The starting design is a 92-residue helical minibinder set against the UPF0102 protein E5333_01665 from Muribaculaceae. All structures here, and all effects on binding, come from computation rather than measurement.

Target: MARHNTLGKIGEDAACSYLAAKGYAIMERNARVGHLEIDIVAMVGPRLVCAEVKTRTAGAGFSGIEGITKAKIKSLVRAADAYVKSRNLPFEVQFDILLVSANDDGDIIEIEHIPDAFYPPF

Starting binder: MSEILKRLLKQFDLLVDLLLERFKDDPDVQKYVSEAAKKAQELVKKLEKSKDKDEDDKKTRSTIAKYMHLLFQLYIEQEKERRRRRRRRRRR

Co-folded model of the target and the binder:
């Protein structure tokens, strides 16, 4: 339980640094809208980016993209919709996925960034 | 300046324009946002004269990102205030 919490935080820190290096402006981390959460809210160009971070131990046996279920996609879309509406934001929303691989010691091995990973169903 | 900083400045300018237009009737917002824009311009001019451009570019990017964060939060807070004022008028 606590070990997973620490690895997740390391992965999110790395994801934020990665995005900043690509010119994203980080606006909020772990944004809450009711019971919904968005790992990273950022901006790139005219778009508001809602990013999901998946951190795993290297050699886990899945591709990172296979770990993103349809249910998780729907949850993130609902979170982004609620975030934008509750704040009356005028920006087009982009959804990004960051797949962070770490070794057993918590060192970051690789970050795979999938920008504009899906369109919301609405 | 770096391509990353150029992109951040474009984003910053969009946010500035949004705030100035959305809250054009609020002189405190107008002043605050205009001052942030002026400070950003001063940072860019200082960078152009810098001897250690790579390091100063990184510092400038960090500062512009902080300004963007503050302006983003200002937008959210001012939108909340507009909604509260509209609700109070309707309840009468």
């Amino acid at each position: 339980m606590a070990r997973h919490n620490t690895l997740g935080k390391i992965g999110e820190d790395a994801a934020c640094s990665y995005l900043a290096a690509k010119g994203y402006a980080i606006m909020e981390r772990n944004a809450r809208v009711g019971h919904l959460e968005i790992d990273i809210v950022a901006m790139v160009g005219p778009r508001l980016v809602c990013a999901e971070v998946k951190t795993r131990t290297a050699g886990a046996g899945f591709s990172g993209i296979e770990g993103i279920t349809k249910a998780k996609i729907k949850s993130l879309v609902r979170a982004a919709d609620a975030y934008v509406k509750s704040r009356n934001l005028p920006f087009e929303v982009q959804f990004d996925i960051l797949l962070v691989s770490a070794n057993d010691d918590g060192d970051i091995i690789e970050i795979e960034h999938i920008p504009d990973a899906f369109y919301p169903p609405f | 300046m770096s391509e990353i900083l150029k992109r951040l400045l474009k984003q910053f300018d969009l946010l500035v324009d949004l705030l100035l237009e959305r809250f054009k009737d609020d002189p405190d917002v107008q002043k605050y946002v205009s001052e942030a824009a002026k400070k950003a311009q001063e940072l860019v001019k200082k960078l152009e004269k810098s001897k250690d451009k790579d390091e100063d570019d990184k510092k400038t990017r960090s500062t512009i990102a902080k300004y963007m964060h503050l302006l983003f939060q200002l937008y959210i807070e001012q939108e909340k205030e507009r909604r509260r004022r509209r609700r109070r008028r309707r309840r009468r």

The binder's first helix runs past target Ala21, Ala25 and the loops around Gly45 and Pro90. Its third helix sets Phe72 among target Met27, Met43, Leu48 and Leu89, then extends along the Ser86–Asn88 stretch. Each step mutates the parent, meaning the best design so far, and mutated residues always belong to the binder.

The first step combines Leu14→Tyr, Lys45→Ala, Met68→Glu and Arg91→His, and comes out far ahead in the prediction. Leu14 rested against target Pro46, while Tyr14 also reaches Phe91, a plausible fit for an aromatic ring. Binder Leu15 and Phe72 pick up Phe91 too, and Gln11 gains a hydrogen bond to the target's Gly45 backbone. Glu68 keeps methionine's contact with target Ala25, and positions 45 and 91 make no lasting contact. No single mutation can take the credit, and all four carry forward.

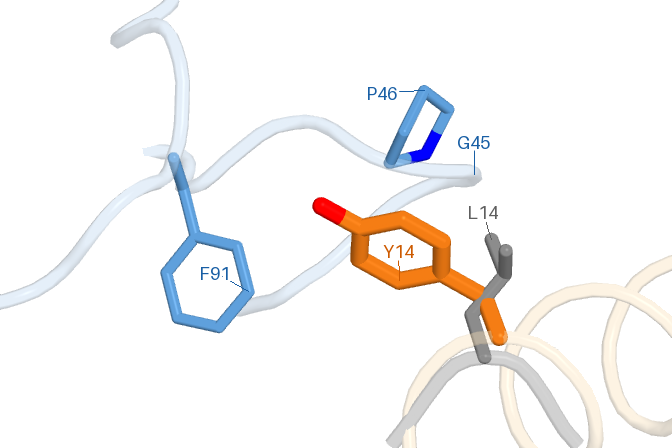
Leu14→Tyr near target Gly45, Pro46 and Phe91, with the old side chain gray, the new one orange and target residues blue. The close-ups each come from a single predicted structure, whose polar contacts are dashed; the text goes by what most predictions agree on, which may be fewer bonds.

With Glu68→Phe, predicted affinity decreases sharply. Glutamate lay against target Ala25, but the variant has no reliable binding arrangement to inspect. A rigid ring may be too bulky beside this strand.

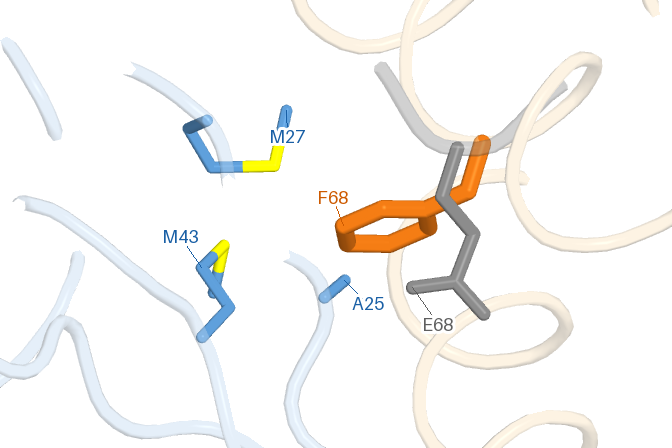
Glu68→Phe with target Ala25, Met27 and Met43.

Glu68→Tyr is predicted to destabilize the complex severely. Again the binder cannot be placed with confidence. A hydroxyl does not rescue the ring, suggesting that lost polarity is not the whole problem next to target Ala25. Glu68 stays.

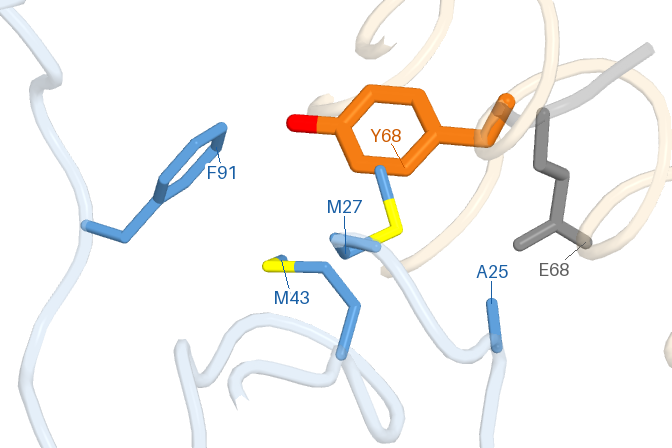
Glu68→Tyr with target Ala25, Met27, Met43 and Phe91.

Together, Arg7→Tyr, Tyr14→Trp and His69→Val fall far behind in the prediction. In the parent, Arg7 and His69 hydrogen-bond to the backbone of target Lys22 and Met27, respectively, and Tyr14 lies against Pro46 and Phe91. The variant's placement is too uncertain to show which change hurts.

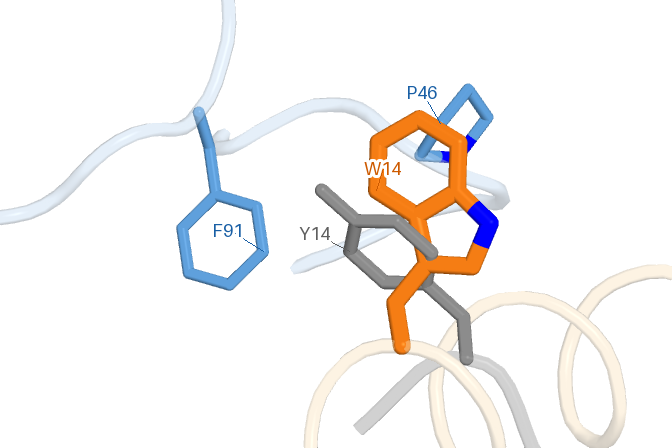
Tyr14→Trp beside target Pro46 and Phe91.

His69→Lys makes the modelled interaction stronger. Lysine gives up histidine's hydrogen bond to the target's Met27 backbone but still lies against that residue. Its flexible hydrocarbon stem may suit methionine, though the contacts don't explain the gain. This becomes the parent.

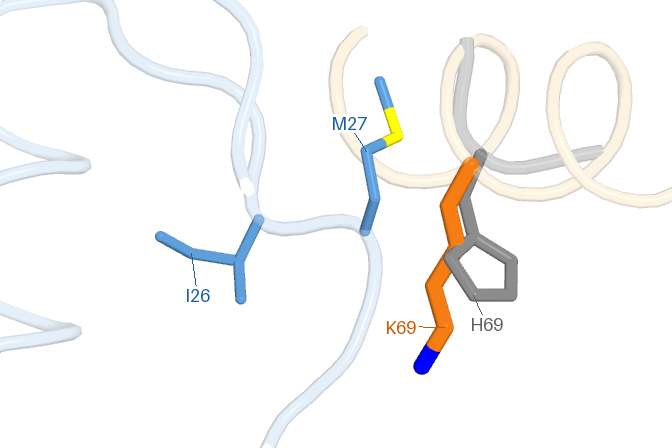
His69→Lys next to target Ile26 and Met27.

Predicted affinity increases with Arg61→Met. Arginine had no persistent target contact, whereas methionine grazes target Ala20 and Ala21, and binder Gln11 now rests against target Met43. An uncharged side chain may sit more comfortably beside those alanines. Met61 is kept.

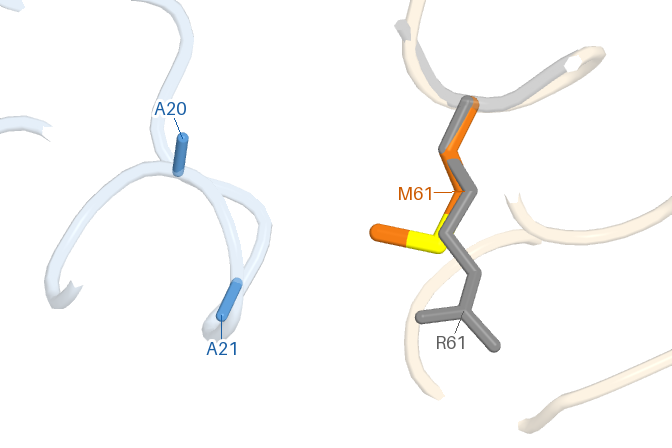
Arg61→Met near target Ala20 and Ala21.

The next step, Gln11→Gly, Leu18→Val and Lys66→Glu, is predicted to stabilize the complex. Gln11 lay along target Met43–Gly45 and hydrogen-bonded to its backbone, while glycine only brushes Gly45. Val18 loosens leucine's contact with target Pro90 and Phe91, and position 66 stays clear of the target. Binder Leu15 loses target Met43, but Arg7 gains Val44 and Glu68 gains Met27. Smaller side chains might let the helices settle differently, although none is tested alone. All three join the parent.

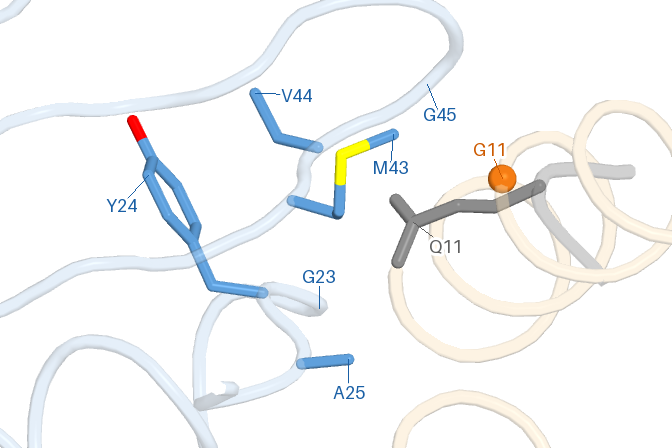
Gln11→Gly with target Gly23–Ala25 and Met43–Gly45.

Arg7→Ile, Gly11→Ala and Ile76→Glu leave the modelled interaction much weaker, with no dependable bound structure. Isoleucine cannot supply Arg7's hydrogen bond to target Lys22, alanine adds a methyl near Gly45, and glutamate replaces a nonpolar contact with Arg87. Any of these could be responsible.

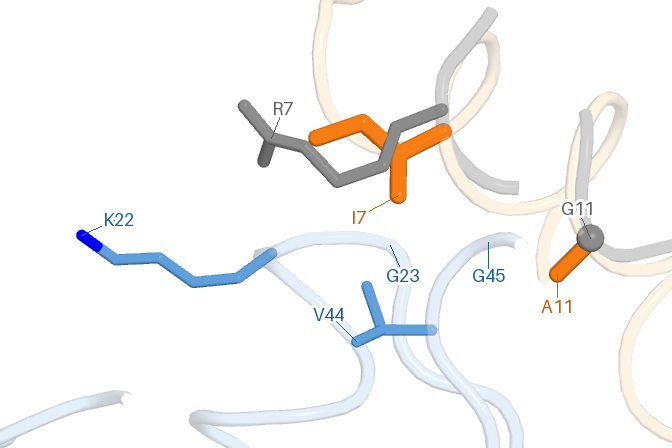
Arg7→Ile and Gly11→Ala near target Lys22, Gly23, Val44 and Gly45, with the variant overlaid on the earlier design's pose.

The combination of Leu8→Met, Val18→Ile, Arg22→Gly and Ala65→Ser comes out behind in the prediction. Met8 keeps target Gly23 but loses Ala25, and Ser65 only skims the strand where alanine sat against Ala25. Ile18 firms up contact with target Phe91, while Gly22 drops a faint contact with Asn88. Binder Tyr75 also loses its hydrogen bond to the Asn88 backbone. Poorer nonpolar cover of Ala25 may contribute, as may a helix-weakening glycine.

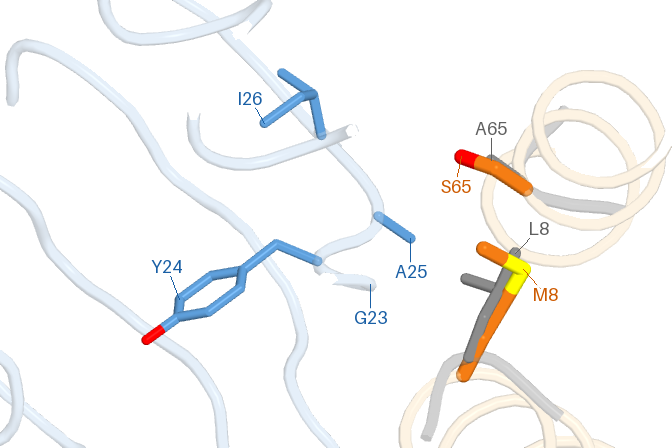
Leu8→Met and Ala65→Ser along target Gly23–Ile26.

After Tyr14→Leu, Ile76→Ser and Glu79→Asp, predicted affinity decreases greatly. Leu14 still contacts target Pro46 and Phe91, as tyrosine did. Ser76, however, hardly reaches target Arg87, and Asp79 loses glutamate's hydrogen bond to Asn88. The shorter side chains seem to loosen the third helix's hold, though a cost from losing the ring remains possible.

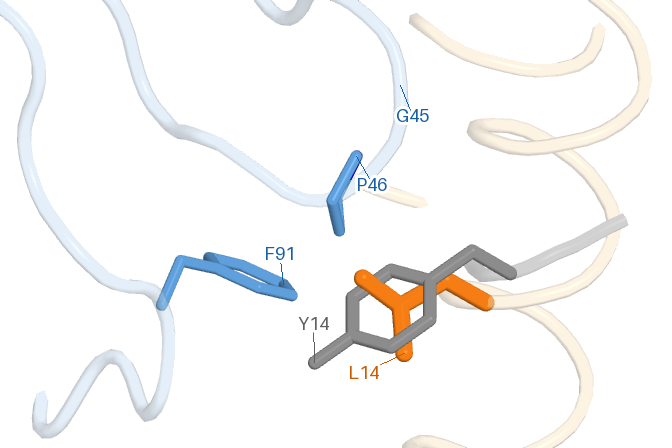
Tyr14→Leu by target Gly45, Pro46 and Phe91.

Arg7→Phe, Lys10→Tyr, Glu79→Asp and Arg83→Lys are predicted to destabilize the complex. Phe7 lies against target Val44 and Gly45, and Tyr10 meets Pro46 where lysine just grazed Gly45. But both arginines' backbone hydrogen bonds, to target Lys22 and Ser86, disappear, as does binder Leu8's contact with target Gly23. Asp79 keeps the Asn88 hydrogen bond this time, so shortening it does not always break that link.

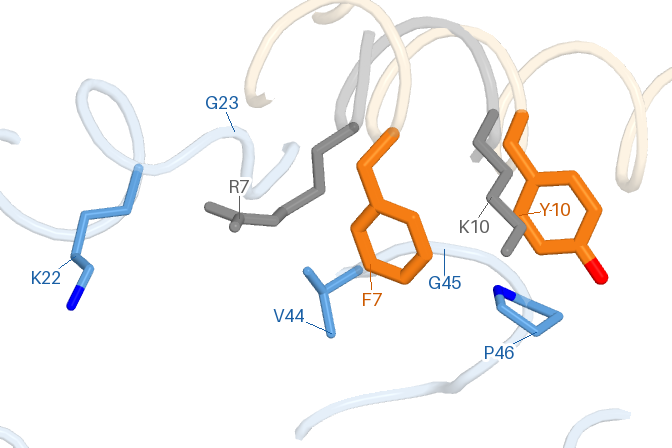
Arg7→Phe and Lys10→Tyr with target Lys22, Gly23 and Val44–Pro46.

Glu68→Arg lands far behind the parent in the prediction. Glutamate sat against target Ala25 and Met27, and with arginine the binder finds no convincing position. Charge reversal could matter, but limited room would also account for the phenylalanine and tyrosine results.

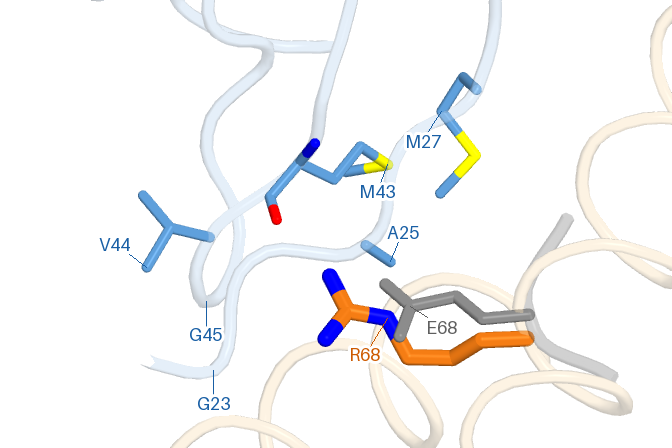
Glu68→Arg among target Gly23, Ala25, Met27 and Met43–Gly45.

The modelled interaction gets far weaker with Glu68→Ala, Phe72→Val and Glu79→Leu. Phenylalanine spanned target Met27, Met43, Leu48, Leu89 and Phe91, whereas valine retains only Met27. Ala68 scarcely reaches target Ala25 and Met27, and both Leu79 and Tyr75 lack the parent's hydrogen bonds to Asn88. Binder Met61 and Ile76 gain contact with target Ala21 and Leu89, respectively. An underfilled hydrophobic patch is a likely contributor to the loss.

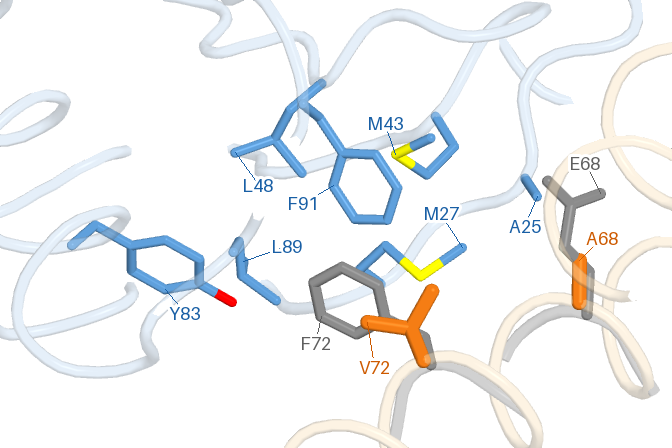
Phe72→Val and Glu68→Ala with target Ala25, Met27, Met43, Leu48, Leu89 and Phe91.

Arg7→Lys leaves predicted affinity essentially unchanged. Lysine keeps the contact with target Val44 without the hydrogen bond to Lys22, so that bond appears dispensable when a long, positive side chain remains. The parent keeps arginine.

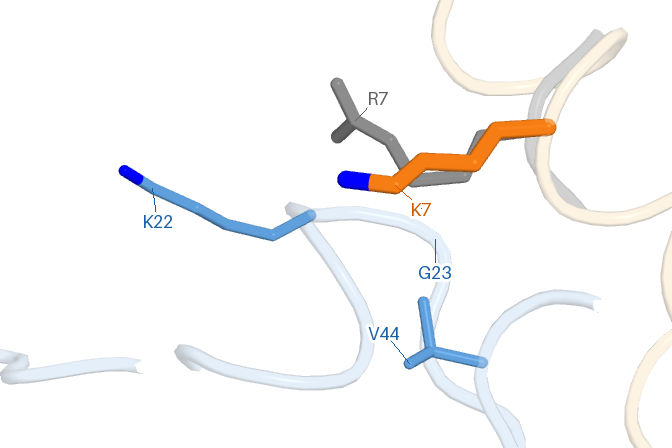
Arg7→Lys near target Lys22, Gly23 and Val44.

Arg83→Met comes out about level in the prediction. The hydrogen bond to the target's Ser86 backbone becomes a glancing contact, suggesting that this peripheral link contributes little. The mutation is not carried forward.

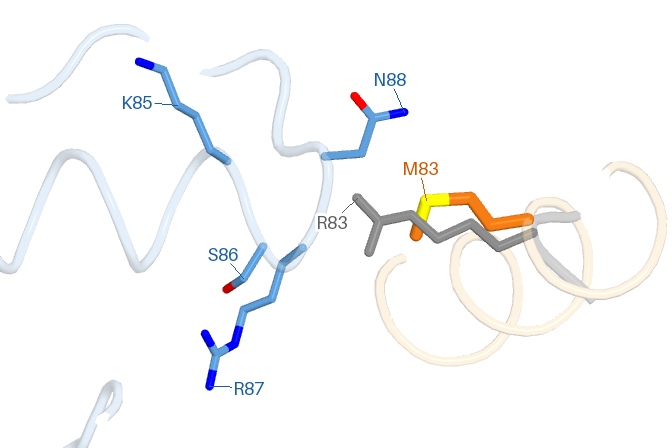
Arg83→Met alongside target Lys85–Asn88.

Phe72→Leu, Tyr75→His and Arg83→Gln are predicted to destabilize the complex heavily. Leu72 holds target Met27 and Phe91 but loses Met43, Leu48 and Leu89. His75 keeps Leu89 while losing Pro90 and the hydrogen bond to Asn88. Gln83 trades arginine's hydrogen bond for light contact with Ser86 and Asn88. Since position 83 tolerated methionine, the smaller side chains at 72 and 75 are the likelier causes.

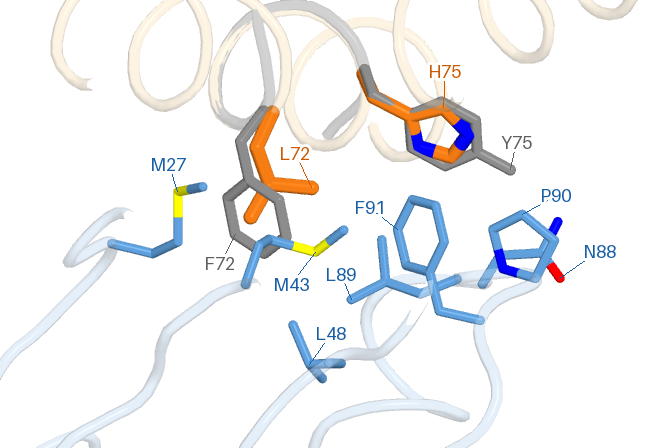
Phe72→Leu and Tyr75→His with target Met27, Met43, Leu48 and Asn88–Phe91.

Predicted affinity decreases with Arg7→Phe, Lys69→Phe and Arg83→Ile. The new rings keep the old contacts with target Val44 and Met27, and binder Met61 gains target Ala21. The hydrogen bond to Lys22 goes, and Ile83 leaves the interface. Losing either arginine's hydrogen bond was tolerated alone, so the contacts give no clear explanation. Removing so much positive charge at once might matter.

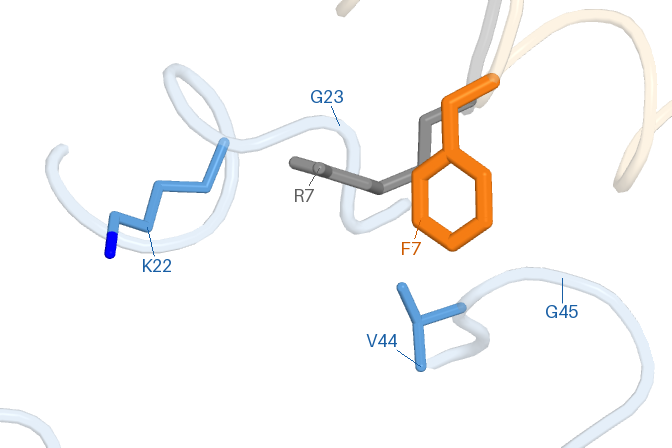
Arg7→Phe with target Lys22, Gly23, Val44 and Gly45.

The best design overall is the one from the Gln11→Gly step, which has a confidently modelled interface and comes out far ahead of the start in the prediction. It carries Gly11, Tyr14, Val18, Ala45, Met61, Glu66, Glu68, Lys69 and His91.

Final binder: MSEILKRLLKGFDYLVDVLLERFKDDPDVQKYVSEAAKKAQELVAKLEKSKDKDEDDKKTMSTIAEYEKLLFQLYIEQEKERRRRRRRRRHR

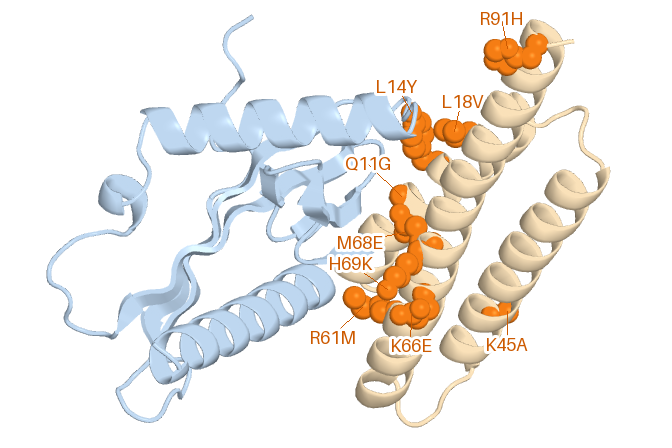
The whole final complex, with the target pale blue, the binder pale orange and side chains that differ from the start as orange spheres.

For this target, the predictions favor a nonpolar core with aromatic side chains: binder Phe72 in the patch around target Met27, Met43 and Leu48, Tyr75 against Leu89 and Pro90, and Tyr14 against Pro46 and Phe91. Around them, Leu8 and Ala65 cover target Ala25, Ile76 meets Arg87, and Glu79 hydrogen-bonds to Asn88. Support for these choices comes from combined mutations, so their individual shares are uncertain.

Single mutations give firmer guidance. The predictions favor glutamate at binder position 68, lysine over histidine at 69, and methionine over arginine at 61. Position 7 accepts arginine or lysine, and 83 accepts arginine or methionine. They argue most clearly against phenylalanine, tyrosine or arginine at 68 and, more tentatively, against shrinking 72 and 75 or making 7 hydrophobic. Extra hydrogen bonds are not automatically favored, since the best design does without those that Gln11 and His69 once made.